Shaping a nanobody against an Alteribacillus anti-sigma factor

The target is an anti-sigma regulatory factor (a Ser/Thr protein kinase) from Alteribacillus: MKYDKCIVKKPQDYHAARKKIKNWLQPLQSDQQFFFEVAVNEALNNTVHHGRNEEEIYTSISFESDGTKIIVSIEDRGSGLTKEAETLYRQASEEVFKRTANTLKQSGRGLAIMKECSDNMILEENGRRVTLIKYI

The binder is a nanobody, which starts from this sequence: QVQLQESGGGLVQPGGSLRLSCAASGDTSGLIFQGWYRQSPGKQRELVATISRKGKTSHVYSVKGRFTISRENAKNAWYLQMNSLKPEDTGVYYCHALAASLPDSWGQGTQVTVSS

This is the structural model for those sequences.
């Protein structure tokens, strides 16, 4: 069982995260790697909120493999989970679901991409954690 | 970049049939979805049918049972067989491709007119 984790706290961290993603997916055949990488990157992009203060970005990416499959989990747990809650509150708290629903409605295309480009997709924490699975 | 070209549109009487073809050129290896949209005058472009890279097809309710999307991967082409055409099916039909990490690709459109 192999495990690794990385954290995106600033926009600059995305390059390193995408490189680590690509390296972790190396055991896949090239076409499988290409499409699963698309799914993972789409999930990563969906945890980034436009208009957010960049100091409040906190995305956790975990990697796990038992040699038969690769599991990538992406969770938005900003370092200001309190600040994220405060930001959501300032944005009229009940509107968070409307924005999330609008984001899901506008990004329903993103969910379709993730499903089509992975073997399994699990949504948890009211959509804040996406787990993607690809069998080797 | 993928380029798309439609063919097969035209004028047909109600109850008639047409087969639309979409030919794709360029690097098609990253396509995730292929499909057909249509636009009637004064209306927004609307989905008609899709086919996924895994082969799953979907058709909007108004055309289900009458239209069939299909694909020939060897020719980089997909098709829309349109049977039992109605005046309401009149519009410009666009083929569409969704590729990973690229903007959507659209054809220029082909006119389908079902005259009553």

The site is largely helical and mixes hydrophobic with charged side chains. At the outset, the binder's CDR1 lies against target Phe35, Ala112, Glu116 and Cys117, CDR2 hydrogen bonds to Glu116 and Ser118, and CDR3 meets Val38, Arg109 and Ile113. Numbering runs sequentially along each chain and follows no antibody scheme.

Each trial makes one mutation in the template, meaning the best design so far, and is compared with it. All structures and outcomes here are computed predictions, assessed at the binding interface, rather than measurements.

Trial 1, S29W in CDR1, is predicted to strengthen binding. The binder's Ser29 only grazes target Phe35, whereas tryptophan lies against target Asp31 and Phe34. Elsewhere, binder Leu47 meets target Phe97, and CDR2 loses backbone hydrogen bonds with target Glu116 while gaining one to Lys115. The broad indole probably helps by covering helix surface that serine cannot reach. Trp29 joins the template.

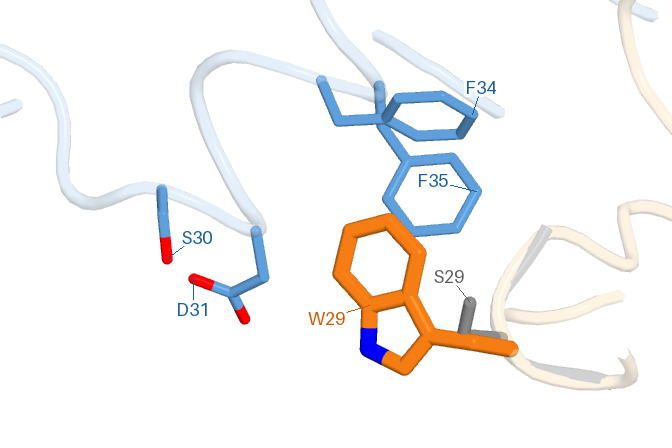
S29W near target Asp31, Phe34 and Phe35, with the old binder laid onto the new pose, the old side chain gray, the new one orange and target residues blue. Here and below, any dashes link polar atoms that lie close in one sampled model; only those that persist from model to model count as bonds in the text.

Trial 2, F33S in CDR1, is predicted to be severely damaging. The binder's Phe33 rests against target Phe97, Ala112 and Glu116, and with serine there the nanobody cannot be placed reliably on the target. A small hydroxyl side chain presumably cannot fill the space of the ring. Phe33 stays.

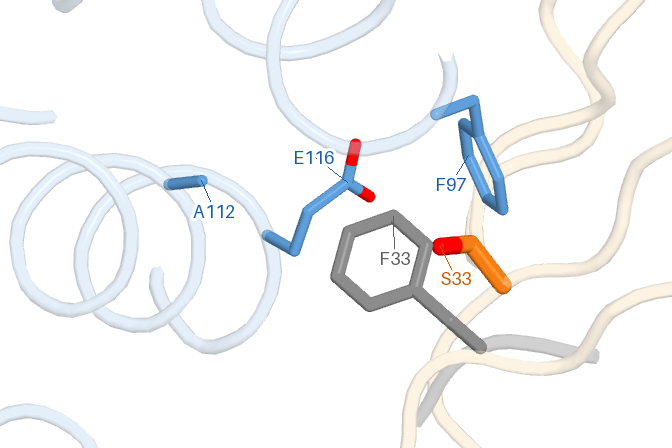
F33S with target Phe97, Ala112 and Glu116.

Trial 3, L31I in CDR1, is predicted to be tolerated, with no clear change. Either isomer only brushes target Phe35, so the branching of this side chain seems to matter little. Binder Ile32 gains contact with that phenylalanine, while binder Arg53 loses a hydrogen bond to the target's Glu116 backbone. The template keeps leucine.

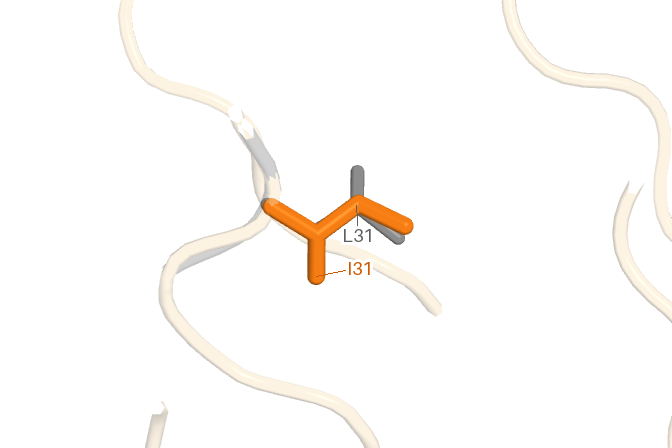
L31I, with no target residue near enough to be drawn.

In trial 4, R53G in CDR2 is predicted to weaken binding greatly. The binder's Arg53 leans on target Phe35 and hydrogen bonds to the backbone of target Glu116. The glycine variant yields no trustworthy model of the complex. Losing the long side chain is a likely cause, and glycine may also loosen the loop. Arg53 is retained.

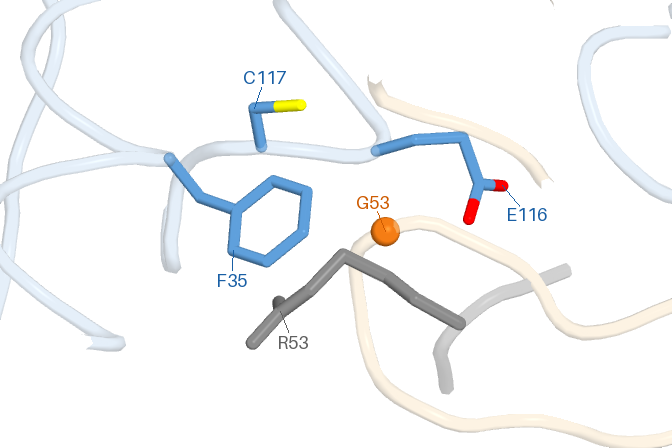
R53G beside target Phe35, Glu116 and Cys117.

In trial 5, S101Y in CDR3 is predicted to be advantageous. Serine has no stable partner here, but tyrosine settles against target Phe34 and Val38 and hydrogen bonds to Asn41. Binder Ala100 also reaches Phe34, while binder Leu47 leaves target Lys98. Tyrosine seems suited to a hydrophobic patch with a polar rim, offering a ring to one and a hydroxyl to the other. Tyr101 is carried forward.

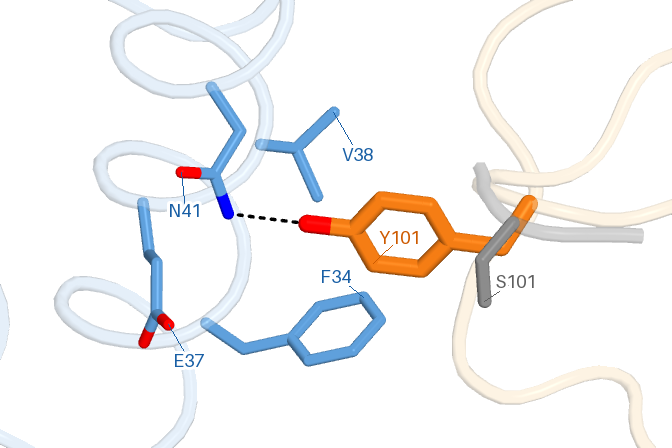
S101Y with target Phe34, Glu37, Val38 and Asn41.

Trial 6, F33M, is predicted to be very damaging. Methionine still touches target Glu116, but trades Ala112 for Phe97. Binder Tyr37, Leu47 and Leu102 gain contacts, yet binder Ser52 and Arg53 no longer press against Glu116, and Arg53 loses its hydrogen bond to that residue's backbone. Together with the serine result, this suggests that position 33 needs the shape of a rigid ring as well as hydrophobicity. The template is unchanged.

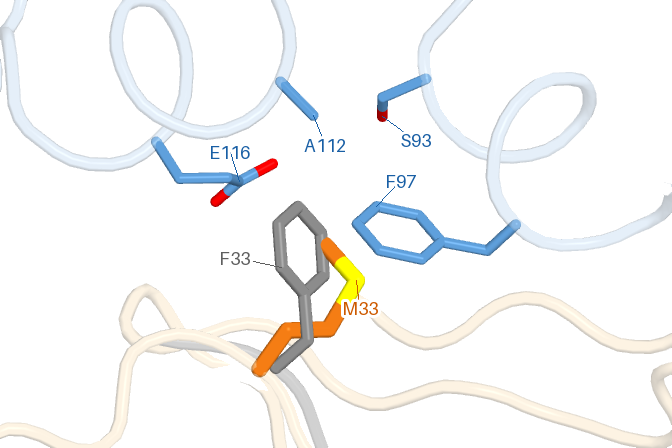
F33M among target Ser93, Phe97, Ala112 and Glu116.

Trial 7, Y101F, is predicted to weaken binding. The ring still covers target Phe34 and Val38, but without the hydroxyl there is no hydrogen bond to Asn41. Binder Arg53 also loses its bond to the target's Glu116 backbone. Since the two side chains differ only by the hydroxyl, that group appears to contribute, and tyrosine stays.

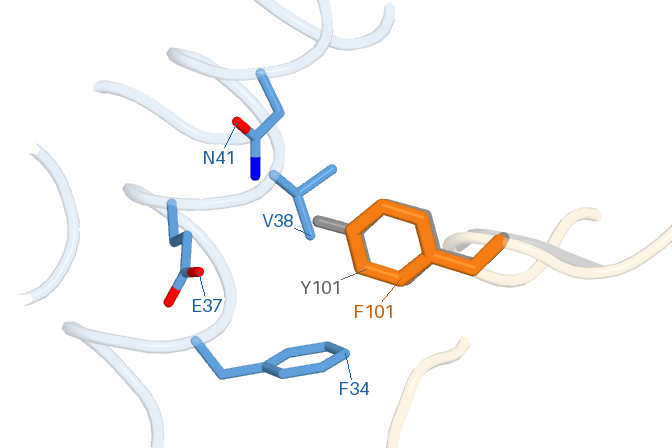
Y101F beside target Phe34, Val38 and Asn41.

Trial 8, A100Q in CDR3, is predicted to weaken binding sharply. Alanine fits against target Phe34 and Val38, whereas glutamine keeps only Val38. The nanobody shifts, bringing its Trp29 onto target Phe35 and drawing its Tyr101 off Phe34. A longer, polar side chain probably does not fit this close hydrophobic contact. Ala100 remains.

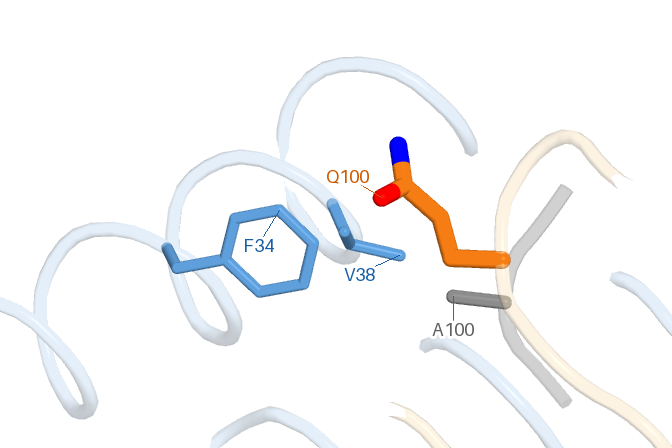
A100Q with target Phe34 and Val38.

In trial 9, K54I in CDR2 is predicted to be damaging. The binder's lysine lies along target Glu116 and donates hydrogen bonds to the backbone of Lys115 and Ser118. Isoleucine has no side-chain donor and keeps only the bond from its own backbone to Glu116. Binder Arg53 exchanges its bond to the Glu116 backbone for a salt bridge with target Asp31, which apparently does not compensate. Lys54 is kept.

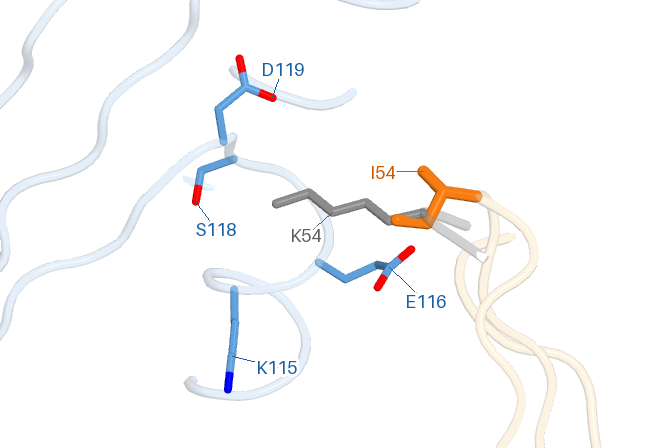
K54I near target Lys115, Glu116, Ser118 and Asp119.

Trial 10, Y101V, is predicted to be severely damaging. Tyrosine's contacts with target Phe34, Val38 and Asn41 all disappear, valine finds no lasting replacement, and binder Arg53 stops resting on target Glu116. Valine is hydrophobic but probably too short to span this patch. The template keeps Tyr101.

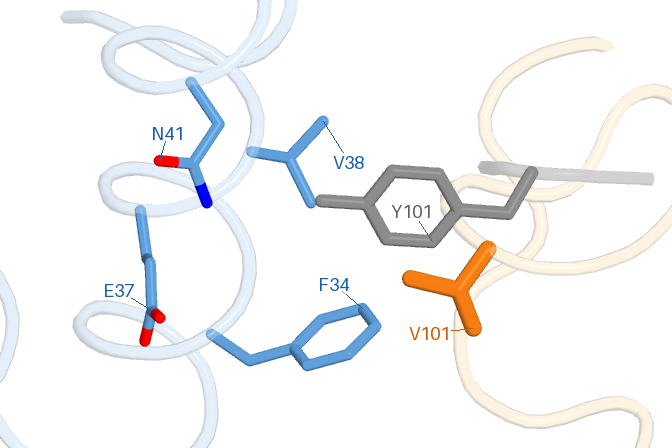
Y101V with target Phe34, Val38 and Asn41.

Trial 11, I32V in CDR1, is predicted to weaken binding. Isoleucine nestles among target Ile113, Glu116 and Cys117, while valine reaches only Cys117. Although binder Leu47 picks up target Lys98, removing a single carbon seems to leave a snug space underfilled. Ile32 stays.

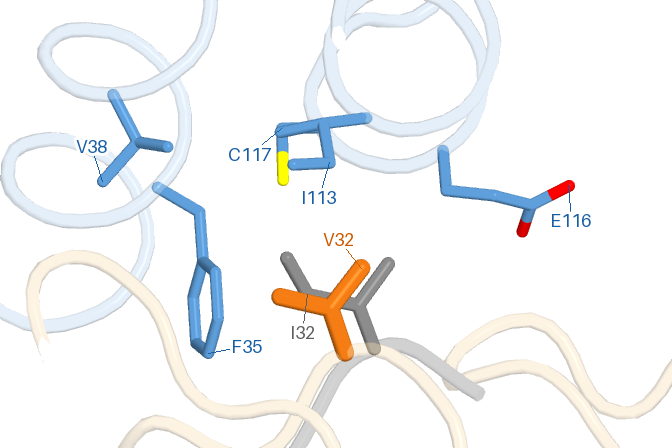
I32V among target Phe35, Val38, Ile113, Glu116 and Cys117.

In trial 12, T50F in CDR2 is predicted to be tolerated, leaving binding about the same. Threonine makes no consistent contact in this template. Phenylalanine reaches target Glu94 and Phe97, and binder Leu47 meets target Lys98. The contacts do not explain why this extra packing brings no benefit, and the mutation is not adopted.

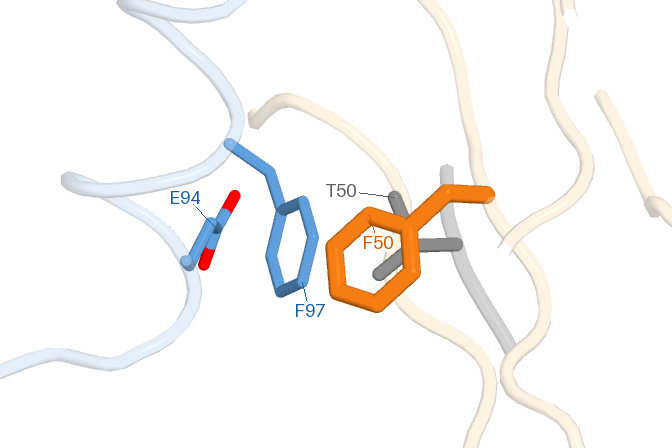
T50F beside target Glu94 and Phe97.

Trial 13, G30R in CDR1, is predicted to strengthen binding. Glycine only skims target Phe34 and Phe35, whereas arginine lies against Phe34. Binder Arg53 now hydrogen bonds to target Glu116 through its own backbone, in place of its bond to the target's backbone. The new arginine forms no salt bridge, so the gain plausibly comes from laying a long side chain against an aromatic residue. Arg30 enters the template.

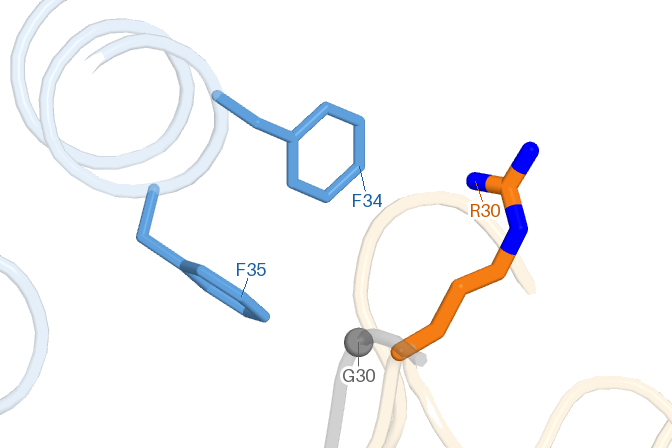
G30R with target Phe34 and Phe35.

Trial 14, H96F in CDR3, is predicted to be tolerated and essentially neutral. Both rings rest against Phe97 in a target loop, and the other contacts hold. This suggests that histidine's polar nitrogens are dispensable here and that either flat ring serves. His96 remains.

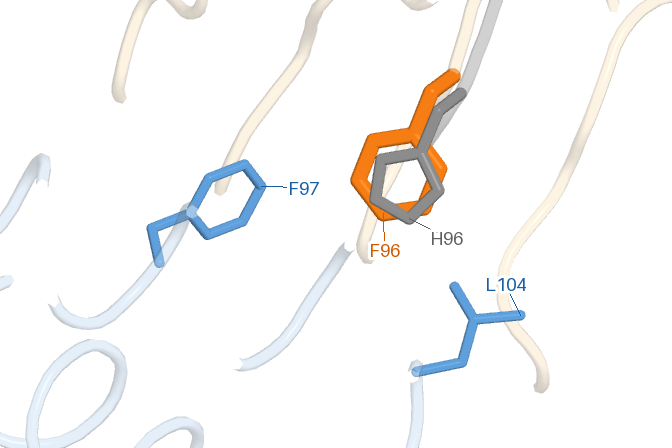
H96F near target Phe97 and Leu104.

Trial 15 makes Y101V again, now in the template carrying Arg30, and it is predicted to be damaging. Valine touches target Phe34 this time, perhaps explaining the smaller penalty, but Val38 and Asn41 are lost. Binder Arg53 gives up its packing and backbone hydrogen bond with target Glu116, and binder Lys56 approaches the likewise positive target Lys115. Tyrosine is again retained.

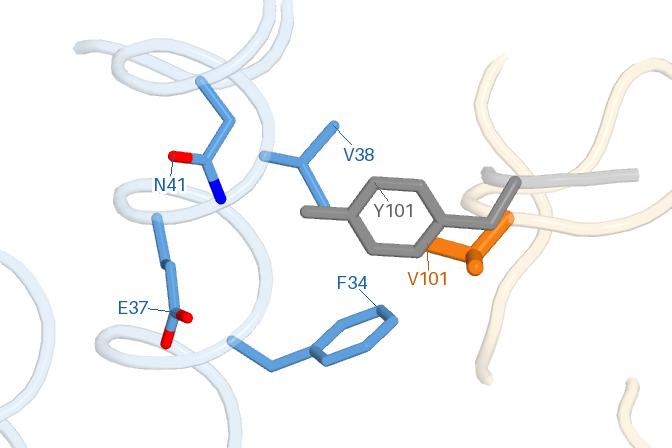
Y101V beside target Phe34, Glu37, Val38 and Asn41.

Trial 16, S52E in CDR2, is predicted to weaken binding. Serine hydrogen bonds to target Glu116. Glutamate still touches that residue but bonds to target Ser93 instead, and binder Ile32 and Arg53 lose their packing against Glu116. Repulsion between the neighboring carboxylates is the likely cause. Ser52 stays.

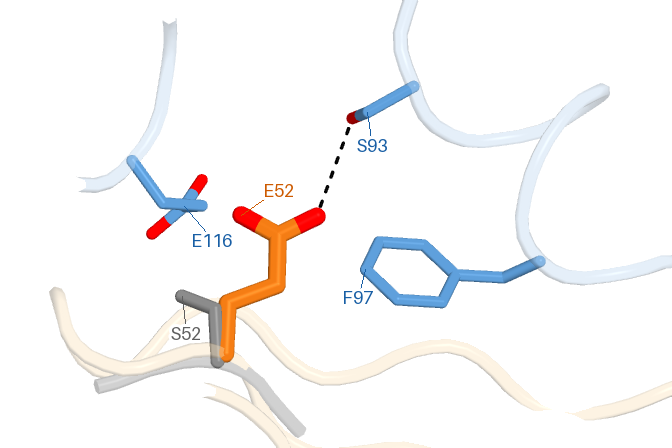
S52E with target Ser93, Phe97 and Glu116.

The best design combines S29W, G30R and S101Y. Its interface is modelled with confidence, and it is predicted to bind much more strongly than the starting nanobody.

Its sequence is: QVQLQESGGGLVQPGGSLRLSCAASGDTWRLIFQGWYRQSPGKQRELVATISRKGKTSHVYSVKGRFTISRENAKNAWYLQMNSLKPEDTGVYYCHALAAYLPDSWGQGTQVTVSS

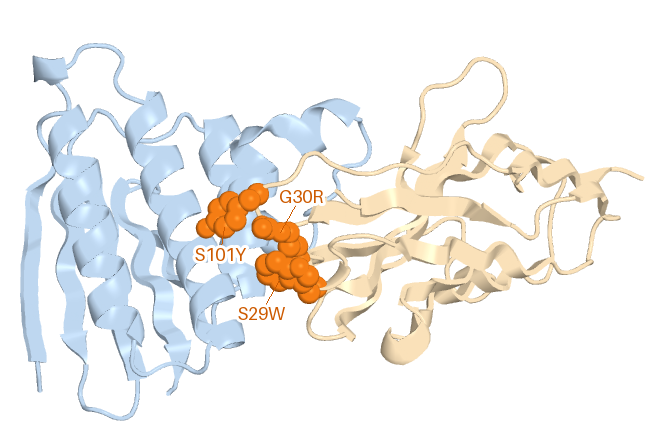
The whole final complex, with the target pale blue, the binder pale orange and the side chains changed by S29W, G30R and S101Y as orange spheres.

The predictions favor a binder that covers the target's helical patch at Phe34, Phe35 and Val38 while holding on around Glu116. On the patch, they favor large side chains at binder positions 29 and 30, here tryptophan and arginine, a small alanine at 100, and tyrosine at 101, whose ring covers the hydrophobic surface while its hydroxyl reaches target Asn41.

Around target Glu116, they favor the full bulk of binder Ile32, the ring of Phe33, a small neutral hydrogen bonding residue at 52, and the long, basic Arg53 and Lys54, which combine packing with polar contacts. Binder Leu98 against target Phe97, Arg109 and Ile113, and the salt bridge from binder Asp104 to Arg109, also belong to the modelled interface, though no mutation tests them.

The changes to avoid, by these predictions, are shortening the side chain at binder position 32 or 53, removing the ring at 33 or 101, dropping the hydrogen bond donor at 54 or 101, crowding position 100 with a longer polar residue, and placing an acid at 52 beside target Glu116. Positions 31, 50 and 96 accept the hydrophobic replacements tried, but show no predicted gain from them.